Shaping a nanobody against a type IV secretion protein

The surface this nanobody covered was a patchwork of helices and loops, with nonpolar side chains set among charged and polar ones. It belongs to a type IV secretion system protein from Burkholderiaceae, possibly a single domain of it. Every structure and outcome here was computed, and none was measured.

Target: MVKQLAAYNPDDQAKRTAIKQDVEHWFTIEPVLTDDIRTSRLAKNINAVKAKMIGNAKNQFASWISDDKPFDQITTNPKLVREPKVTNVSLLEDSTVVVEFTTSTRQSPADKPVEVRFALTMRYQIIPPTAEDVLGTNPYGLYYPFFTLQKTGA

Starting nanobody: QVQLQESGGGLVQAGGSLRLSCAASGTNLINNDPGWYRQAPGKEREFVATIIDRTKIFYADSVKGRFTISRDNAKNTVYLQMNSLKPEDTAVYYCAVDEYEDKNTVTFKEYWGQGTQVTVSS

The predicted pose of the binder on its target:
């Protein structure tokens, strides 16, 4: 008897925190400290986000990877750093979230960063996390069936 | 070679019910993430329901409470029970399966069935 499943709803601050962390994992490129990029923190973070993509968002995320090529970028230039900064997380009605963020990308420590502004609009669904989810990368049971990513400025 | 075969579509009056089936061969559905999608004329294909990690079930908001996804592992078949059907549910319904090669990659192979027509009359 699972009467509490219908009442499971993390508060808004928990949702904003989890979504902000997902965007940070999604858009960060940092130095690879392991011998194998597949075991890098970059790979772990991107795979954690990929695991939350469901429905149409699976193909949308695959397309983003194919276009952005984060693994190719860091492999080609090991000094490359991309740092996202989330400036706003707006929870809207109907389980829609808009995340406003920038990325700051530099090809080496001596270079001036290139800044780009984005708006990421996502649908989300939440289910009670399993014990494995809580110990892993999805403690709030958050999933994304659809998103759009818009460049809003440079 | 993965093949998906949908069945169970047809014409039904509003308020009625249909049960769609998707029989898979060449892959084991329990190890993959099966789902249902639909496409109405002039619209983009949209997500309807999926089972993730064997037990996590998600629905599009438009069908939640009316549709139920389930599977029969012995028959390697996924189902969509559609109740309280509305004219706006009229679409071609597709079964799809995402097959992942490696947990450390972000790529997957996506397989689709041929689709089955569901028409809901007023």
């Amino acid at each position: 008897m699972v009467k509490q499943l219908a009442a499971y709803n993390p508060d808004d601050q928990a949702k904003r925190t989890a979504i902000k962390q997902d965007v940070e994992h999604w858009f960060t490129i940092e130095p690879v400290l392991t011998d194998d990029i597949r075991t890098s923190r970059l790979a772990k973070n991107i795979n954690a986000v990929k695991a939350k993509m469901i429905g149409n968002a699976k193909n949308q995320f695959a397309s983003w990877i194919s276009d952005d090529k984060p693994f190719d970028q860091i492999t080609t230039n090991p000094k490359l750093v991309r740092e996202p900064k989330v400036t706003n997380v707006s929870l809207l009605e109907d389980s829609t979230v808009v995340v406003e963020f920038t990325t700051s990308t530099r090809q080496s420590p001596a270079d001036k960063p290139v800044e780009v502004r984005f708006a990421l609009t996502m649908r989300y669904q939440i289910i009670p996390p399993t014990a494995e989810d809580v110990l892993g990368t999805n403690p709030y049971g958050l999933y994304y069936p659809f998103f759009t990513l818009q460049k809003t400025g440079a | 070679q993965v093949q998906l075969q949908e069945s169970g579509g047809g014409l039904v009056q509003a308020g009625g019910s249909l049960r769609l089936s998707c029989a898979a061969s060449g892959t084991n559905l329990i190890n993959n993430d099966p789902g249902w999608y639909r496409q109405a004329p002039g619209k983009e294909r949209e997500f309807v329901a999926t089972i993730i990690d064997r037990t996590k079930i998600f629905y599009a908001d438009s069908v939640k409470g009316r549709f139920t996804i389930s599977r029969d592992n012995a028959k390697n078949t996924v189902y969509l029970q559609m109740n309280s059907l509305k004219p706006e549910d009229t679409a071609v319904y597709y079964c799809a399966v995402d097959e992942y090669e490696d947990k450390n990659t972000v790529t997957f192979k996506e397989y689709w069935g041929q689709g089955t027509q569901v028409t809901v009359s007023s």

Numbering runs sequentially along each chain and follows no antibody scheme. Substitutions are always in the binder, and each trial was built on and compared with the baseline, the best design so far.

Trial 1 made F58->L/Y100->E/N104->Y/T105->L. In CDR2, F58 had rested against target I54, Q125, I127 and Y143. In CDR3, Y100 had met target K50, N104 target R38, and T105 had grazed target N47. The variant underperformed in silico and gave no reliable pose. Losing aromatic surface may have hurt, though no one substitution could be blamed.

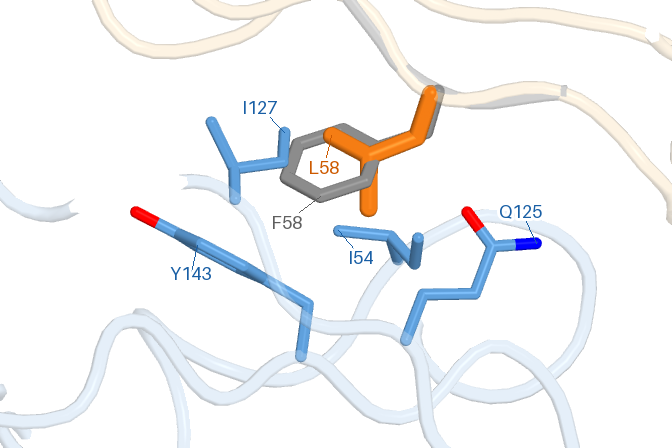
F58->L beside target I54, Q125, I127 and Y143, with the old side chain gray, the new one orange and target residues blue. Only one of the repeated predictions is pictured each time, with dashes for its possible hydrogen bonds; some don't hold up in repeat predictions, and the text doesn't count them.

Trial 2 tried K56->Y/F108->K. Binder K56, in CDR2, had leaned on target I127, formed a salt bridge with D133 and hydrogen-bonded to Y143. F108, in CDR3, had lain against target K58, N59 and A62. This pair underperformed badly in silico, leaving the binder's placement uncertain. Tyrosine cannot make the salt bridge, and a lysine near target K58 might have been repelled.

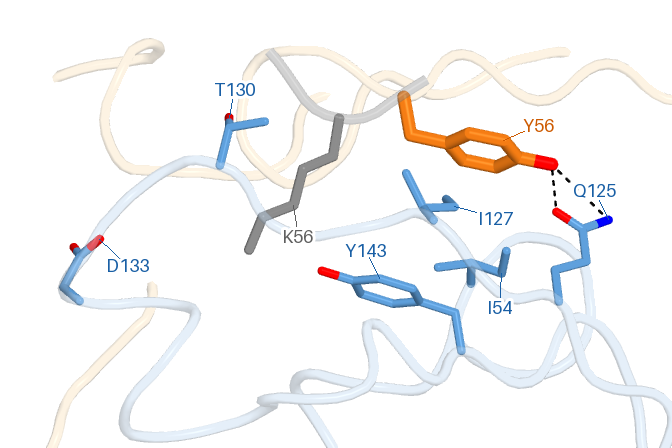
K56->Y with target I127, D133 and Y143.

In trial 3, I52->W/Y100->E replaced a CDR2 isoleucine touching target I54 and the tyrosine on target K50. The design underperformed in silico, without a dependable pose. Tryptophan may have been too bulky, or glutamate a poor stand-in for the ring.

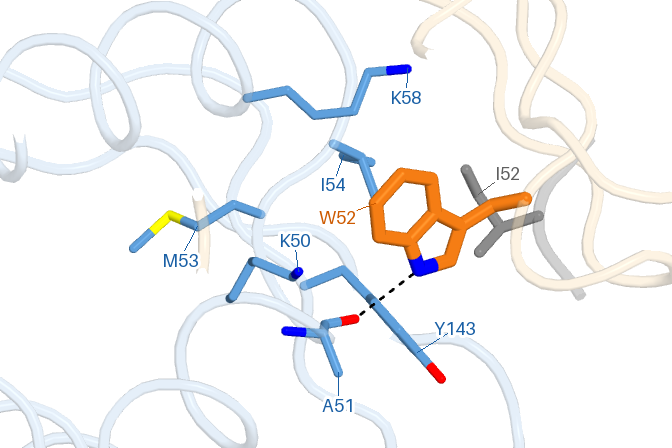
I52->W near target K50, I54, K58 and Y143.

Trial 4, K56->G/Y59->S, changed the lysine paired with target D133 and a CDR2 tyrosine whose backbone hydrogen-bonded to target Q125. It underperformed by a wide margin in silico, and no clear binding mode emerged. Serine could in principle keep a backbone bond, so the missing lysine was the likelier cause.

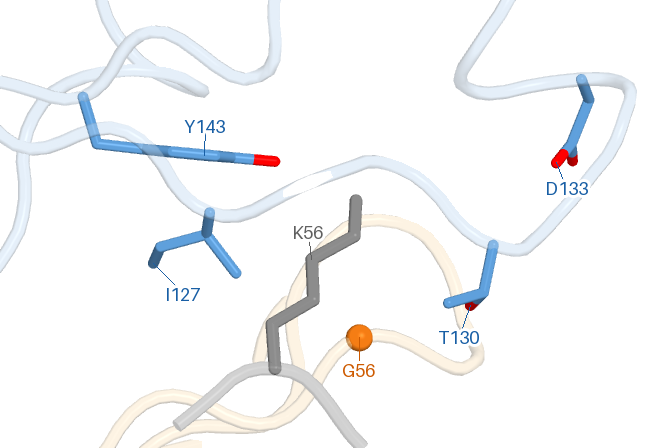
K56->G with target I127, T130, D133 and Y143.

Trial 5 combined F58->Y/T105->E/V106->Y/F108->W. Besides the residues already met, this changed V106, a CDR3 valine nestled among target I46, K50, I65 and F71. In silico the combination underperformed, and its pose was unresolved. Enlarging several packed side chains at once may have crowded the interface.

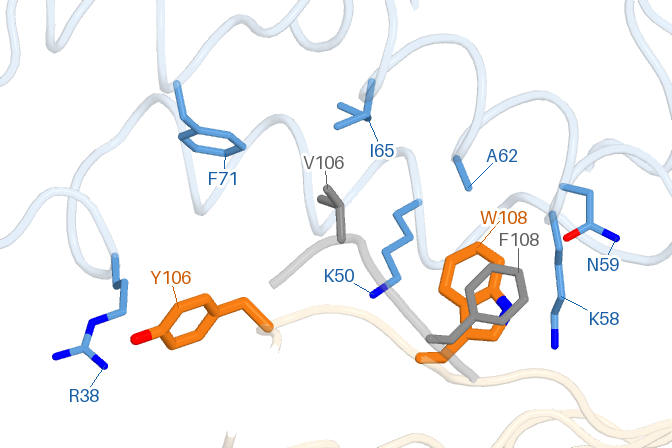
V106->Y/F108->W laid onto the earlier design's pose, near target K50, K58, A62, I65 and F71.

Trial 6 was K56->P/I57->G, altering the salt-bridging lysine and a neighbor with no steady hold on the target. The result underperformed heavily in silico and could not be placed with confidence. Again the charge facing target D133 was gone, and proline beside glycine may also have distorted CDR2.

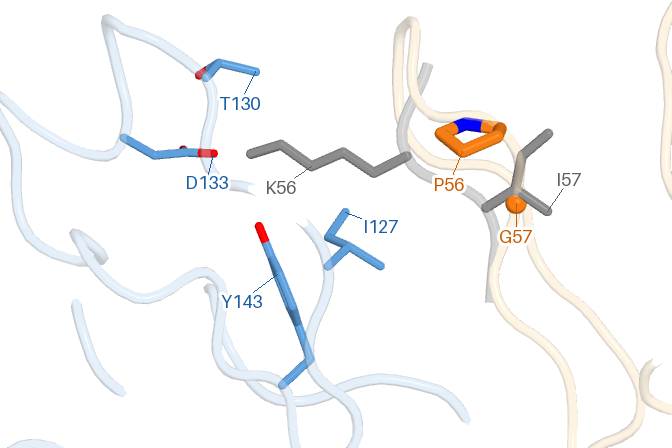
K56->P/I57->G laid onto the earlier design's pose, near target I127, D133 and Y143.

Trial 7 introduced T50->S/I57->Y/F58->I/D98->G. Binder T50 had only brushed target I54, and I57 had no lasting contact. F58 had covered the patch around target I54, while D98, in CDR3, had made a salt bridge with target K58. The set underperformed severely in silico, with no trustworthy pose. Losing the ring and the acid seemed the most plausible explanation.

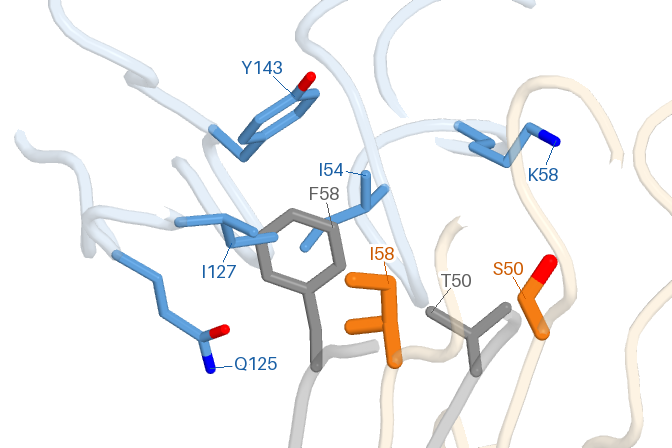
F58->I/T50->S with target I54, K58, Q125, I127 and Y143.

Trial 8 made just F58->I/D98->G, at that same ring and salt bridge. It too underperformed badly in silico and lacked a settled pose. This pair was therefore enough for a large loss, although the share of each stayed unknown.

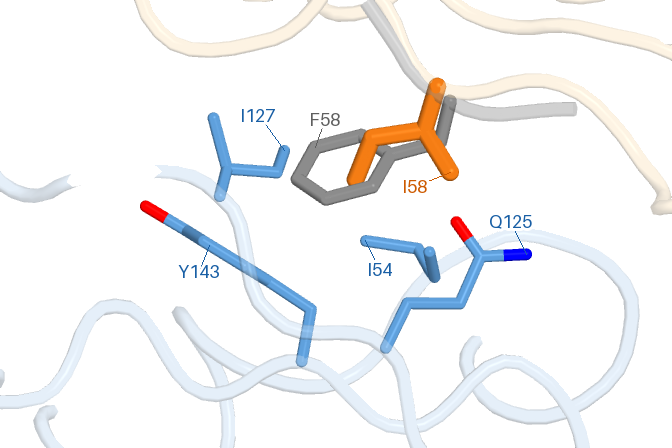
F58->I facing target I54, Q125, I127 and Y143.

Trial 9, D33->N/F58->T, changed the ring along with a CDR1 aspartate that also formed a salt bridge with target K58. In silico it greatly underperformed, yielding no credible pose. Asparagine keeps the shape of aspartate but not its charge, and threonine covers much less than phenylalanine, so either could have mattered.

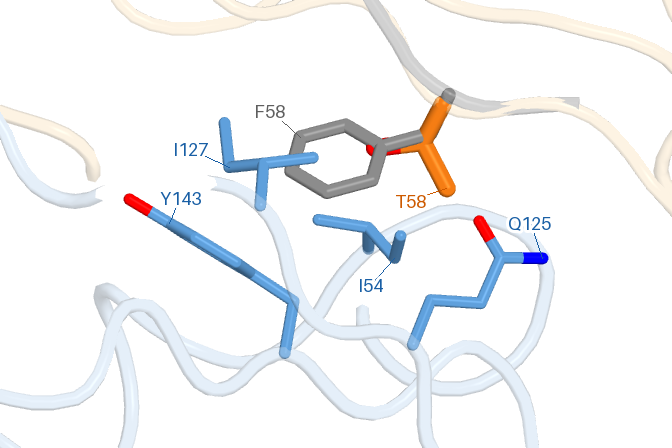
F58->T laid onto the earlier design's pose, near target I54, Q125, I127 and Y143.

Trial 10 tested T105->S/V106->L, at the threonine skimming target N47 and the valine among target I46, K50, I65 and F71. The pair outperformed the baseline in silico and was carried forward. S105 made a backbone hydrogen bond to target K50, and L106 sat against target I46, N47, K50 and F71, while binder N104 let go of target R38. Leucine's longer reach and the smaller serine may have let the loop settle more comfortably.

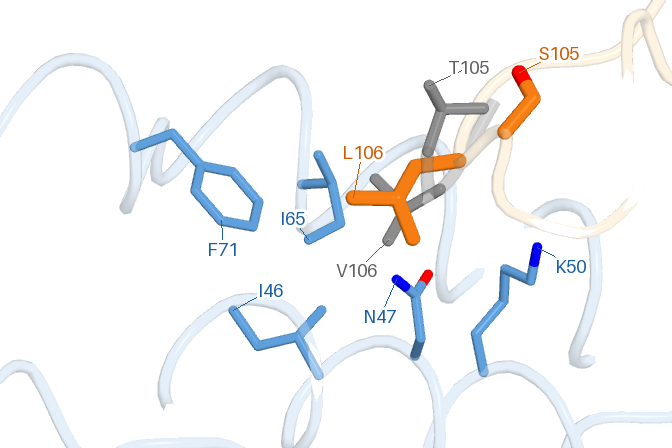
V106->L/T105->S with target I46, N47, K50, I65 and F71.

Trial 11 made P34->V/D102->G, in CDR1 and CDR3, where neither residue had consistently touched the target. This design outperformed in silico and became the baseline. The new residues made no steady contact either, but binder N104 gained a backbone hydrogen bond to target N47, and F108 left target N59. Those contacts did not clearly explain the gain, which may have come from altered loop flexibility.

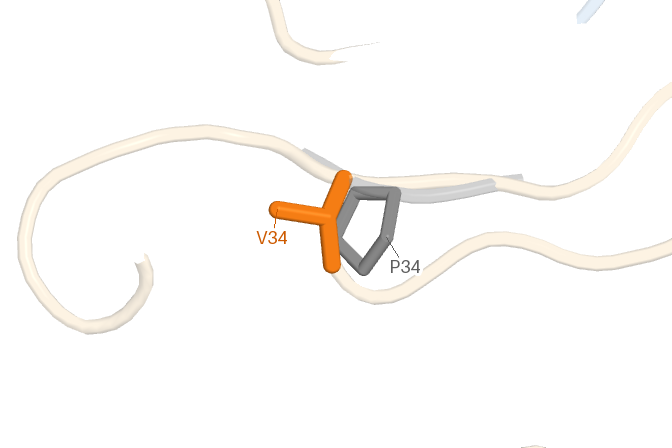
P34->V, with no target residue close enough to be drawn.

Trial 12 tried F58->I/D98->I. The ring still lay on its patch around target I54, and D98 both rested on target K58 and paired with its charge. The variant underperformed sharply in silico, with no convincing pose. As in trial 8, ring and acid were both missing, and a nonpolar side chain at 98 brought no rescue.

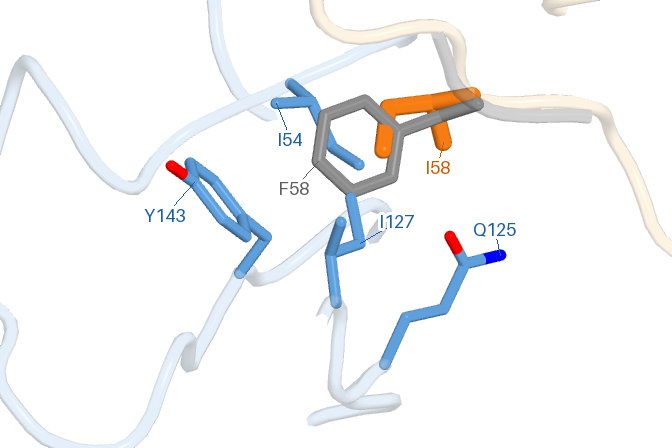
F58->I beside target I54, Q125, I127 and Y143.

Trial 13 was F58->Y/L106->I, changing the same ring and a leucine that touched target N47 and F71 and bonded through its backbone to target K50. Despite their modest size, the substitutions underperformed greatly in silico, and the pose became uncertain. The added hydroxyl or isoleucine's branching near the backbone may have spoiled a close fit.

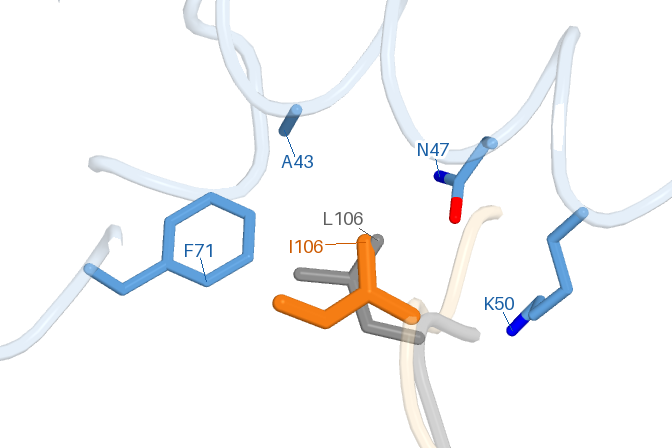
L106->I near target A43, N47, K50 and F71.

Trial 14 brought I57->L/E99->P/Y100->V/E110->L. I57 and E99 had no regular target contact, Y100 by now hydrogen-bonded to target K58, and E110, in CDR3, hydrogen-bonded to target N59. The group outperformed in silico and took over as the baseline, with a shifted pose. P99 made a backbone hydrogen bond to target K50, V100 just grazed that lysine, L110 lay on target K58, and L57 stayed clear.

Elsewhere, binder D98 added a salt bridge to target K50, D33 packed against target K58, and I52 against target I54. Binder R45 and Y59 lost their backbone bonds to target N56 and Q125, and F47 left target P145. Proline may have steadied CDR3 while leucine covered the lysine's nonpolar stem, but neither was tested alone.

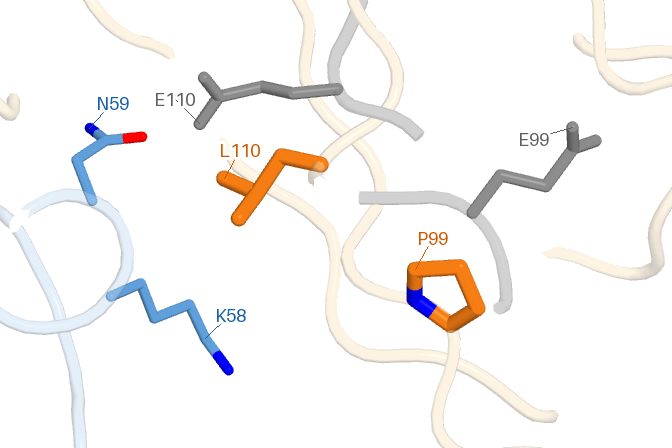
E110->L/E99->P with target K58 and N59.

Trial 15 made I52->R/D53->H/F58->L/L106->W. Binder I52 had touched target I54 and Y143, and D53 had sat near the like charge of target D133. F58 had met target I54, Q125 and P145, and L106 target I37, R38 and F71. The variant underperformed by a large margin in silico.

R52 hydrogen-bonded to the backbone of target A51 but came close to the positive target K58. H53 made no steady contact, L58 touched target I54 and I127, and W106 kept only target R38. Binder N104 lost its hold on target R38 and A43, and S105 its bond to target N47. Repulsion and poorer packing probably outweighed any relief from removing D53.

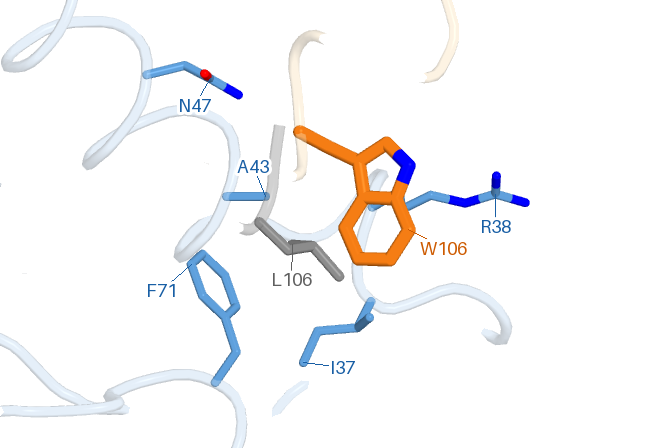
L106->W with target I37, R38, A43, N47 and F71.

The best design was the one from trial 14, carrying P34->V/I57->L/E99->P/Y100->V/D102->G/T105->S/V106->L/E110->L. It far outperformed the starting nanobody in silico, and its interface was predicted with confidence.

Final nanobody: QVQLQESGGGLVQAGGSLRLSCAASGTNLINNDVGWYRQAPGKEREFVATIIDRTKLFYADSVKGRFTISRDNAKNTVYLQMNSLKPEDTAVYYCAVDPVEGKNSLTFKLYWGQGTQVTVSS

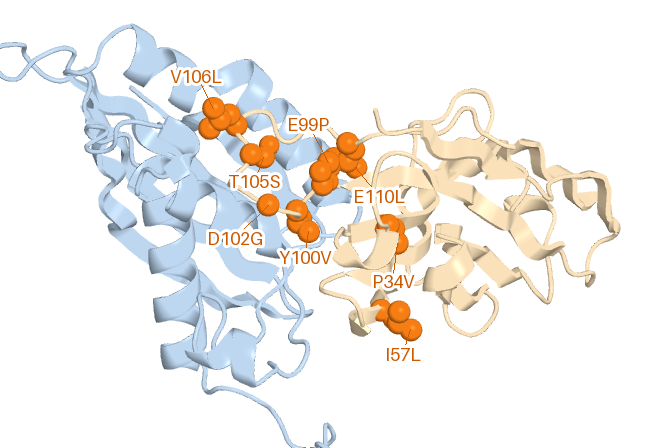
The whole final complex, with the target pale blue, the binder pale orange and side chains that differ from the start as orange spheres.

On the target's loops, the predictions favored binder K56 paired with target D133, F58 against target I54, Q125 and P145, and a compact nonpolar I52 on target I54 and Y143. Framework Y37 and F47 held the target's G55 and N56 region. On the helices, they favored acidic D33 and D98 facing target K58, with D98 also reaching target K50, and a nonpolar L110 along target K58. Leucine suited position 106, against target I37, R38 and F71, while F108 filled the space among target I46, F61, A62, I65 and F71.

The predictions argued against replacing binder K56 or F58, neutralizing D33 or D98, putting positive charge near target K58, or adding bulky rings at 52, 106 or 108. Since substitutions always came in groups, each of these preferences remains an inference.